# Designing an antibody against a LuxR-family regulator

The target is a LuxR-family regulatory protein from Fodinibius, possibly just one domain of it. Its site is mostly helical and mixes hydrophobic and charged side chains.

Target sequence: MDREQKSSNQPSEKYTQALLKLSSREGEVLKLIIEDKTTSEIANDLHLSVRTIENHRYRICKKLNLRGRGALKRWIENVKSSTS

Starting antibody Fv: VH: DVQLQESGPSLVKPSQTLSLTCSVTGDSIDLFLWSWIRKFPGNRLEYMGFVNDNGGTGYNPSLKSRISITRDTSKNQYYLDLNSVTTEDTATYYCANNNGDYWGQGTLVTVSA VL: DIVLTQSPATLSVTPGNSVSLSCRASQSVLFFLHWYQQKSHESPRLLIKYASVPESGIPSRFSGSGSGTDFTLSINSVETEDFGMYFCQQDYSRPFTFGGGTKLEIK

This is the structural model for those sequences.
């Protein structure tokens, strides 16, 4: 059993590992999703179109291998709730 | 490596606009958000705001529309304008990338009559 | 605004001893809590990001722990170059805020 794989499941390490796979722009979008911002709010905050934010969300899911309905939502919930 | 350097006046009169430039050198193409932070006398740090490569900004509400942060990608520079300054705006001003890996050296700006 | 309260304000230590610095947030910031060192006449230097992840090049004697509202920076076997100011900073909720700092000084 690889102990380093188990330690990479801590919330801060999981988030940091995700950032390594994402562009800087995708990372900022992910951060705002974690802050519970809507797609429209993110678009307004970043001066980007809603369609652009939707494309970033898609690319985040693809790069993090988050497949299936609700996978990103569950990933986000895991990051937020496992700090307790 | 990325390097940031602040430039601008060290003395500004009350009611004037404080204007600073951050010059960015090195391989910065993957960095997206660029920030201004200031340190008041007494060691209090304040995050002022950021600008991204598309001109999008986010400002600390404490600065109440007095602040403008802009970017010139052709010069690889970004700017701080702080309007209607008072002596309470006396601080050391830093430019930094938003995740805090790279900071300028800081420039002290004194607001005095 | 999220208030970060650092304690103690000043911490006197003999080199070779270990210390812990505290940062408490007025509401949860999850793990979005970062630690900076600032020595006299220098810019802030990022030490620990996301509560516990060391920045590249930071000596292993520095470590961070905590989540939610209570965070600790630990310095194992303090060296003379470690004296200076330490600030915590949160970037979970806007506006981003800093703690008031802890001064680490020689005893």
């Amino acid at each position: 059993m690889d102990r380093e794989q188990k330690s990479s499941n801590q919330p801060s390490e999981k988030y940091t590992q995700a950032l390594l796979k994402l562009s800087s722009r995708e990372g900022e979008v992910l951060k705002l999703i974690i802050e519970d911002k809507t797609t429209s709010e993110i678009a307004n905050d970043l001066h980007l179109s809603v369609r652009t934010i939707e494309n970033h969300r898609y690319r985040i899911c693809k790069k993090l291998n988050l497949r299936g309905r609700g996978a990103l939502k569950r990933w986000i919930e895991n990051v937020k709730s496992s700090t307790s | 490596d990325v390097q940031l350097q602040e430039s601008g006046p060290s003395l500004v009169k009350p009611s004037q606009t404080l204007s600073l430039t951050c010059s960015v050198t090195g391989d910065s193409i993957d960095l997206f958000l660029w920030s201004w932070i200031r340190k008041f006398p007494g060691n209090r740090l304040e995050y002022m705001g950021f600008v991204n490569d598309n001109g999008g900004t986010g400002y600390n509400p404490s600065l109440k529309s007095r602040i403008s942060i802009t970017r010139d990608t052709s010069k690889n520079q970004y700017y701080l304008d702080l309007n209607s300054v008072t002596t309470e705006d006396t601080a050391t001003y830093y430019c930094a990338n938003n995740n805090g890996d790279y900071w300028g050296q800081g420039t002290l700006v004194t607001v005095s009559a | 605004d999220i208030v970060l309260t650092q304690s103690p304000a000043t911490l006197s230590v003999t080199p070779g001893n270990s210390v812990s610095l505290s940062c408490r947030a007025s509401q949860s910031v999850l793990f979005f809590l970062h630690w900076y060192q600032q020595k006299s006449h220098e810019s802030p230097r990022l030490l620990i990001k996301y509560a516990s992840v060391p920045e590249s090049g930071i000596p292993s004697r520095f470590s961070g722990s905590g989540s939610g509202t209570d965070f600790t920076l630990s310095i194992n076997s303090v060296e003379t170059e470690d004296f200076g100011m330490y600030f915590c900073q949160q970037d979970y909720s806007r506006p981003f805020t800093f703690g008031g700092g802890t001064k680490l000084e020689i005893k």

Antibody residues are marked HC (heavy chain) or LC (light chain) and numbered sequentially along each chain; unmarked residues are the target's. Every structure and effect here is computed, and none is experimentally confirmed. Each design is compared with the parent sequence, the best one so far.

## 1. HC Phe32 and LC Leu30

What happens with asparagine in place of HC Phe32 (CDR-H1) and aspartate in place of LC Leu30 (CDR-L1)?

A large loss is predicted. In the parent sequence, the phenylalanine lies against Ser24, Arg25 and Glu28, and the leucine against Thr83. The more polar design cannot be placed reliably, and either substitution could be responsible.

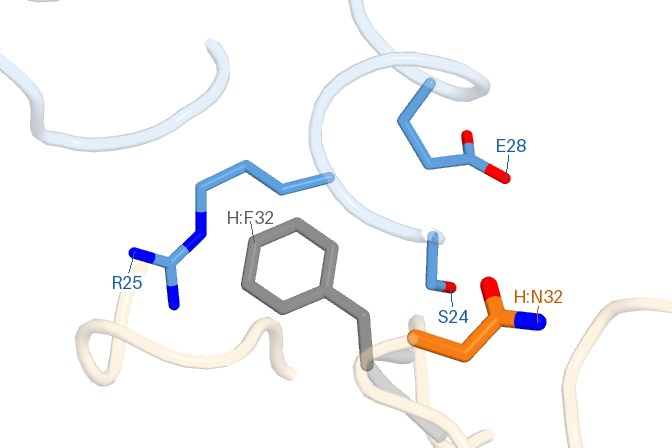
Asparagine in place of HC Phe32, overlaid on the earlier pose near Ser24, Arg25 and Glu28, with the old side chain gray, the new orange and target residues blue. Throughout, dashed lines are the polar contacts of just the one model drawn; some don't hold up in repeat predictions, and the text doesn't count them.

## 2. LC Tyr92

How does leucine fare in place of LC Tyr92, in CDR-L3?

It is predicted to be beneficial and is carried forward. The tyrosine only grazes Ile34 and Glu35, and leucine only Glu35. The benefit may be indirect, since LC Tyr50 gains packing against Thr16 and a backbone hydrogen bond to Ser12.

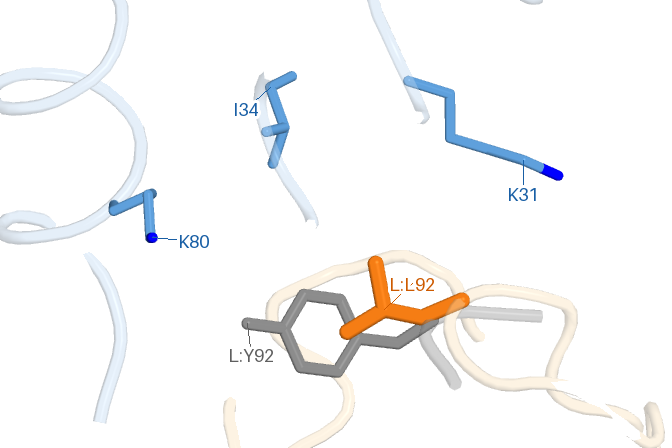
Leucine in place of LC Tyr92, with Lys31, Ile34 and Lys80.

## 3. HC Asn98

What does tyrosine do in place of HC Asn98, in CDR-H3?

The result is a predicted loss. Asparagine just brushes Glu28, whereas tyrosine hydrogen-bonds to Lys31. LC Arg94 also gains a salt bridge to Glu28, but HC Leu33 stops packing there, so the ring may disturb its neighbors' fit.

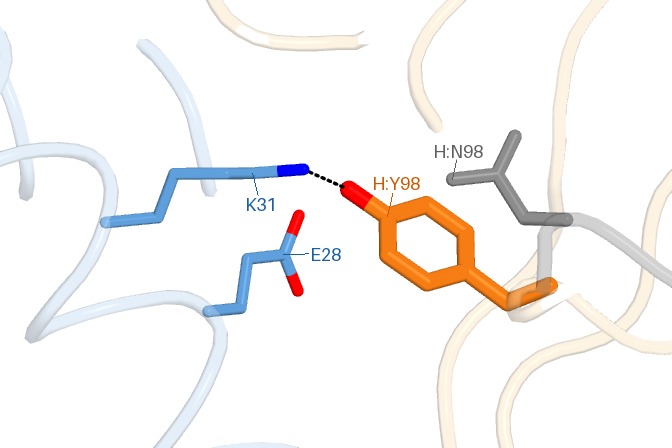
Tyrosine in place of HC Asn98, with Glu28 and Lys31.

## 4. LC Tyr50

What follows from leucine in place of LC Tyr50, in CDR-L2?

This is predicted to be deleterious. Tyrosine covers Tyr15, Thr16 and Leu19 and makes a backbone hydrogen bond to Ser12. Leucine retains only Tyr15, suggesting a poorer match to this helix face.

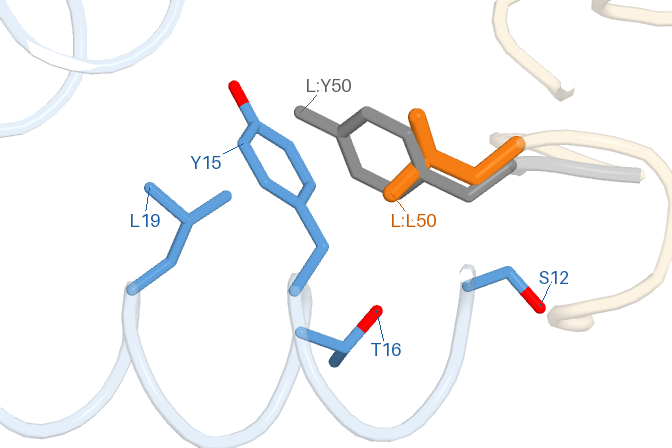
Leucine in place of LC Tyr50, with Ser12, Tyr15, Thr16 and Leu19.

## 5. HC Thr57

What is the effect of proline in place of HC Thr57, in CDR-H2?

A predicted gain makes this design the parent sequence. Threonine hardly reaches His47, and proline makes no consistent contact. Proline restricts the backbone and may help shape the loop, as nearby HC Asn54 gains a hydrogen bond to the His47 backbone.

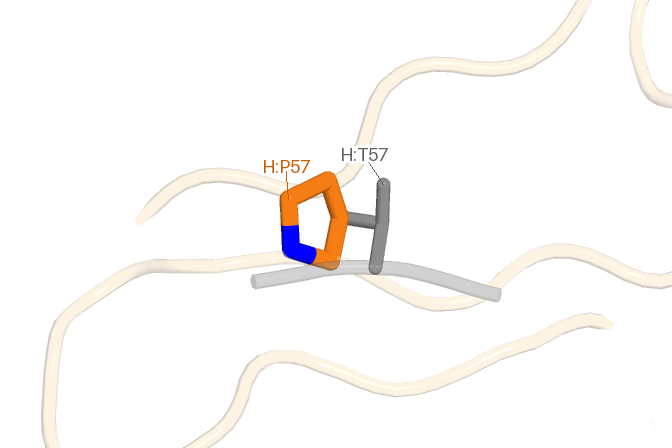
Proline in place of HC Thr57, with no target residue near enough to show.

## 6. LC Phe31 and LC Ser93

What about glutamine in place of LC Phe31 (CDR-L1) with threonine in place of LC Ser93 (CDR-L3)?

The pair is predicted to be strongly deleterious. The phenylalanine spans Ser12, Tyr15, Thr16, Val79 and Thr83, while glutamine only skims the surface. Threonine turns a faint contact with Glu35 into packing and a hydrogen bond. Lost aromatic packing is a plausible cause, though this design cannot separate the two substitutions.

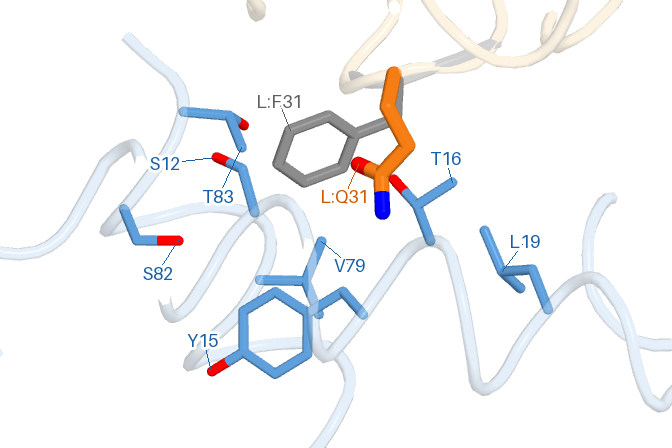
Glutamine in place of LC Phe31, with Ser12, Tyr15, Thr16, Val79 and Thr83.

## 7. LC Asp91 and LC Arg94

How does CDR-L3 respond to threonine in place of LC Asp91 and glutamine in place of LC Arg94?

The predicted loss is large, and no dependable pose emerges. The aspartate holds Lys31 through a salt bridge and a backbone hydrogen bond, and the arginine pairs with Glu28. Charge pairing probably matters here, but each residue's share is unknown.

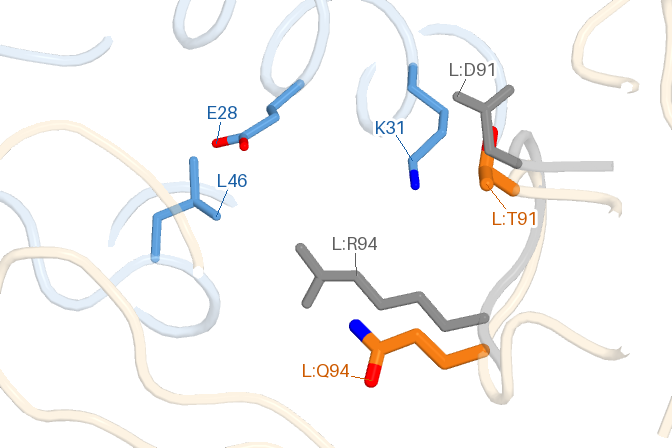
Threonine in place of LC Asp91 and glutamine in place of LC Arg94, with Glu28, Lys31 and Leu46.

## 8. LC Phe96

What comes of tyrosine in place of LC Phe96, in CDR-L3?

The substitution is predicted to be beneficial and joins the parent sequence. Phenylalanine scarcely meets Glu28, while tyrosine hydrogen-bonds to it. The added hydroxyl appears to give the carboxylate a partner without sacrificing the ring.

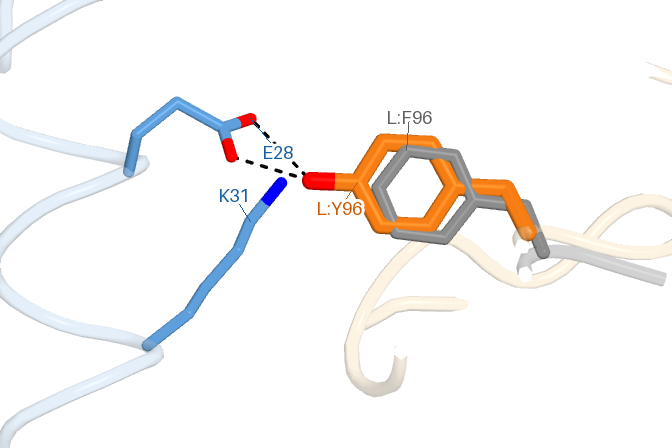
Tyrosine in place of LC Phe96, with Glu28 and Lys31.

## 9. HC Asn54

How does phenylalanine perform in place of HC Asn54, in CDR-H2?

It is predicted to be neutral and is not kept. Both residues rest against Leu48. The hydrogen bond to the His47 backbone disappears, perhaps offset by a more hydrophobic contact or by LC Leu30 now meeting Thr83.

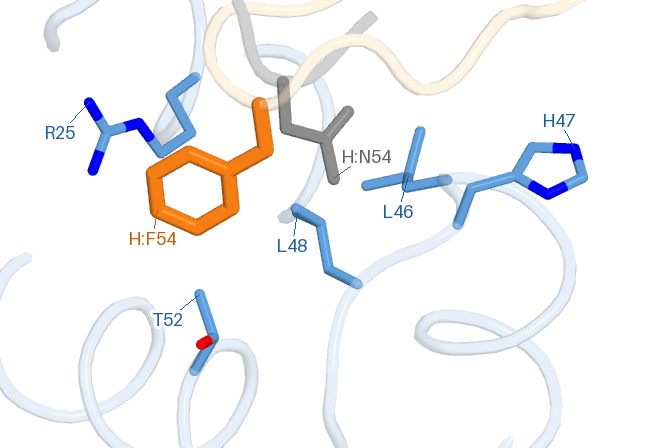
Phenylalanine in place of HC Asn54, with Leu46, His47 and Leu48.

## 10. HC Gly56

What happens with threonine in place of HC Gly56, in CDR-H2?

A loss is predicted. Threonine packs against His47, which glycine only approaches, but HC Asn52 loses its hydrogen bond to the Leu46 backbone and HC Asn54 leaves Leu48. The loop may need glycine's small size or flexibility.

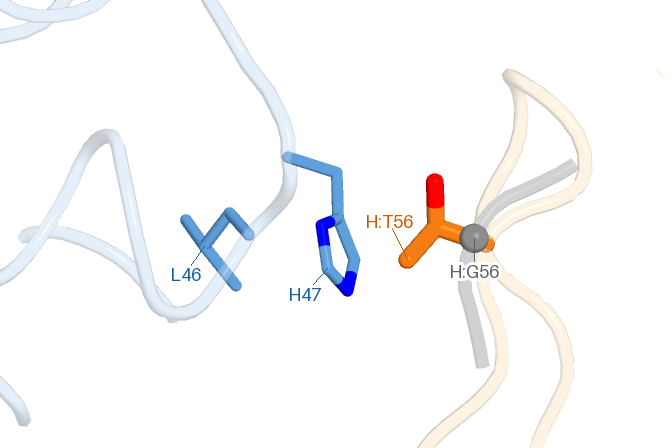
Threonine in place of HC Gly56, with Leu46 and His47.

## 11. LC Leu30

What does phenylalanine do in place of LC Leu30, in CDR-L1?

It is predicted to be deleterious. Leucine sits against Ile34, Val79 and Lys80; the ring trades Val79 for Thr83. A branched aliphatic side chain seems to fit this patch better.

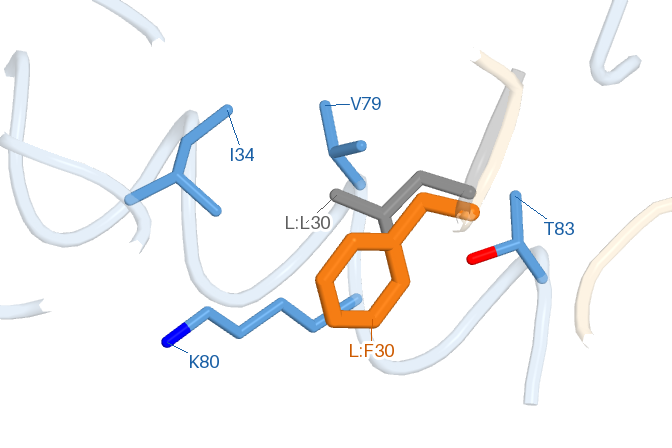
Phenylalanine in place of LC Leu30, with Ile34, Val79, Lys80 and Thr83.

## 12. LC Leu30

And serine in place of LC Leu30?

This brings a large predicted loss, with no credible placement on the target. Serine is probably too small and polar to cover Ile34 and Val79. Removing this leucine may likewise have contributed to the loss in design 1.

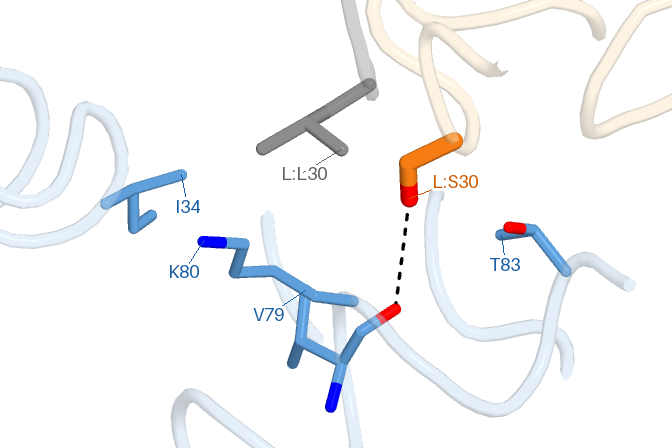
Serine in place of LC Leu30, with Ile34, Val79, Lys80 and Thr83.

## 13. LC Tyr50

How does tryptophan fare in place of LC Tyr50, in CDR-L2?

The outcome is a predicted loss. Both rings contact Thr16, Leu19 and Leu20, but LC Leu30 slips off Ile34 and Val79, and HC Asn54 off Leu48. Given leucine's result, tyrosine seems to offer enough coverage without shifting the antibody.

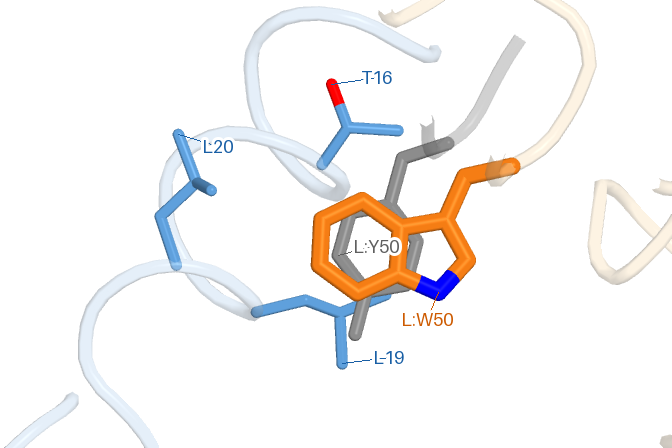
Tryptophan in place of LC Tyr50, with Thr16, Leu19 and Leu20.

## 14. HC Asn52 and LC Ser52

What follows from phenylalanine in place of HC Asn52 (CDR-H2) and leucine in place of LC Ser52 (CDR-L2)?

Together they yield a predicted gain, and both are carried forward. Phenylalanine exchanges a hydrogen bond to the Leu46 backbone for packing against Arg25, Glu28, Leu46 and Leu48. Leucine covers Ser12 and Thr16, where serine merely grazes Thr16. The added packing apparently outweighs losing the salt bridge between LC Arg94 and Glu28, though neither substitution can be credited alone.

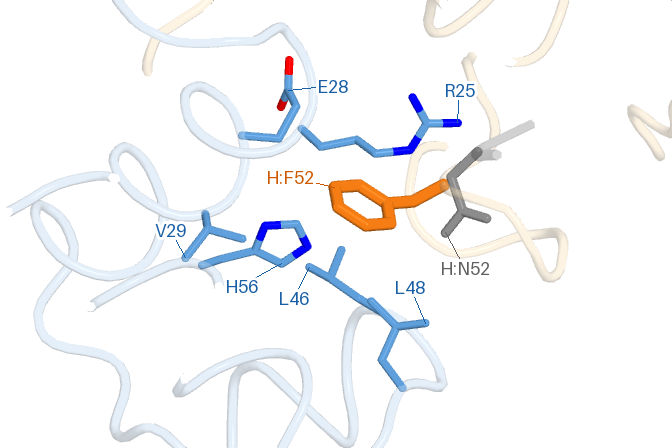
Phenylalanine in place of HC Asn52, with Arg25, Glu28, Leu46 and Leu48.

## 15. LC Phe32

What is the effect of tyrosine in place of LC Phe32, in CDR-L1?

It is predicted to be neutral, so phenylalanine stays. Either ring lies against Leu19, Lys31 and Ile34. Unlike the hydroxyl in design 8, this one finds no partner on the target.

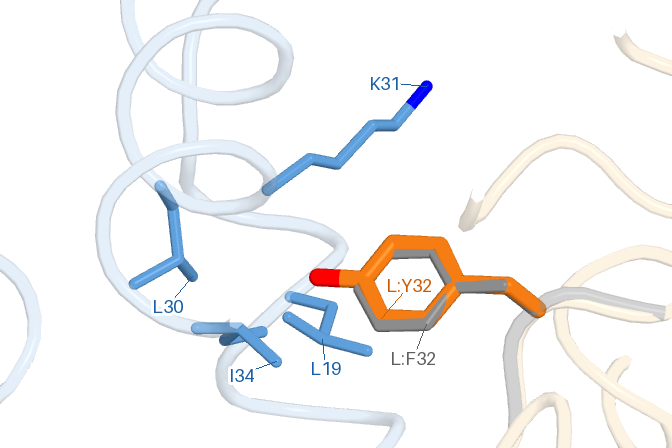
Tyrosine in place of LC Phe32, with Leu19, Lys31 and Ile34.

## 16. LC Phe31

What happens with proline in place of LC Phe31, in CDR-L1?

Proline is predicted to be strongly deleterious. It meets only Leu19, abandoning the surface from Ser12, Tyr15 and Thr16 across to Val79 and Thr83. LC Leu30 also loses Ile34 and Val79, so the loop may be distorted as well.

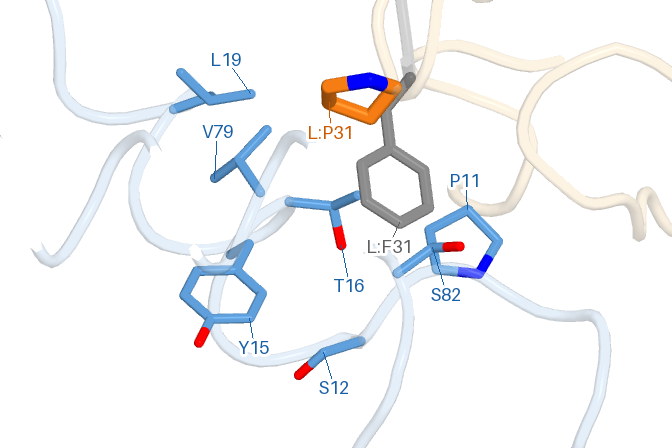
Proline in place of LC Phe31, with Ser12, Tyr15, Thr16, Leu19 and Val79.

## 17. LC Phe31

And arginine in place of LC Phe31?

This is a predicted loss, milder than proline's. Arginine hydrogen-bonds to Thr83 but gives up the ring's packing, and LC Leu52 comes away from Ser12 and Thr16. Along with glutamine and proline, it points to a need for a broad hydrophobic face.

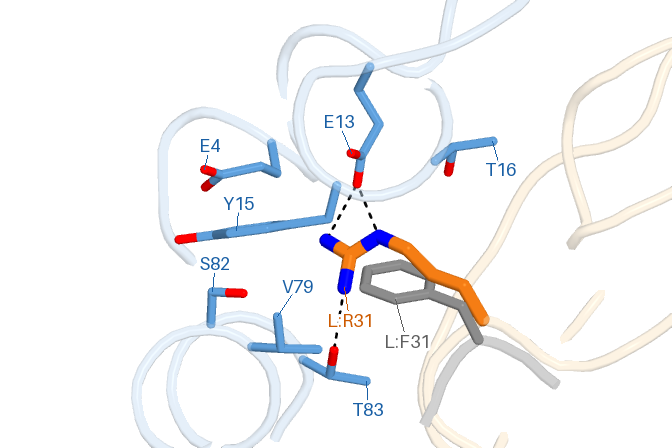
Arginine in place of LC Phe31, with Tyr15, Thr16, Val79 and Thr83.

## What the target wants

Design 14 is the best overall, with a confidently modelled interface and a large predicted gain over the start. It carries HC Phe52, HC Pro57, LC Leu52, LC Leu92 and LC Tyr96.

Final sequence: VH: DVQLQESGPSLVKPSQTLSLTCSVTGDSIDLFLWSWIRKFPGNRLEYMGFVFDNGGPGYNPSLKSRISITRDTSKNQYYLDLNSVTTEDTATYYCANNNGDYWGQGTLVTVSA VL: DIVLTQSPATLSVTPGNSVSLSCRASQSVLFFLHWYQQKSHESPRLLIKYALVPESGIPSRFSGSGSGTDFTLSINSVETEDFGMYFCQQDLSRPYTFGGGTKLEIK

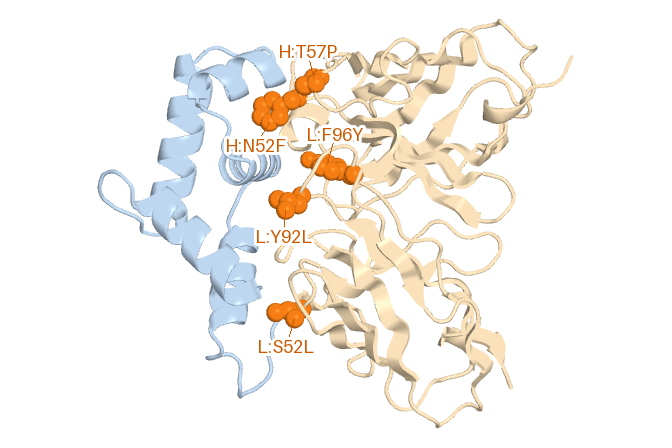
The final complex, with the target pale blue, the antibody pale orange and the substituted side chains as orange spheres.

The predictions favor closely fitted packing by the light chain: leucine at LC 30 against Ile34 and Val79, phenylalanine at LC 31 between Tyr15 and Val79, and tyrosine at LC 50 over Thr16, Leu19 and Leu20. LC 32 accepts phenylalanine or tyrosine, and LC 92 prefers leucine to tyrosine. HC Phe52 and LC Leu52, favored as a pair, extend the packing.

Among polar contacts, the predictions favor a tyrosine hydroxyl at LC 96 for Glu28. They also support keeping the charges of LC Asp91 and LC Arg94, tested only together, which finally pair with Lys31 and Asp45. CDR-H2 does best with glycine at HC 56 and proline at HC 57.

They disfavor polar residues at LC 30 and LC 31, proline at LC 31, and extra bulk at LC 30, LC 50, HC 56 and HC 98. A new hydrogen bond is not expected to help when it costs established packing.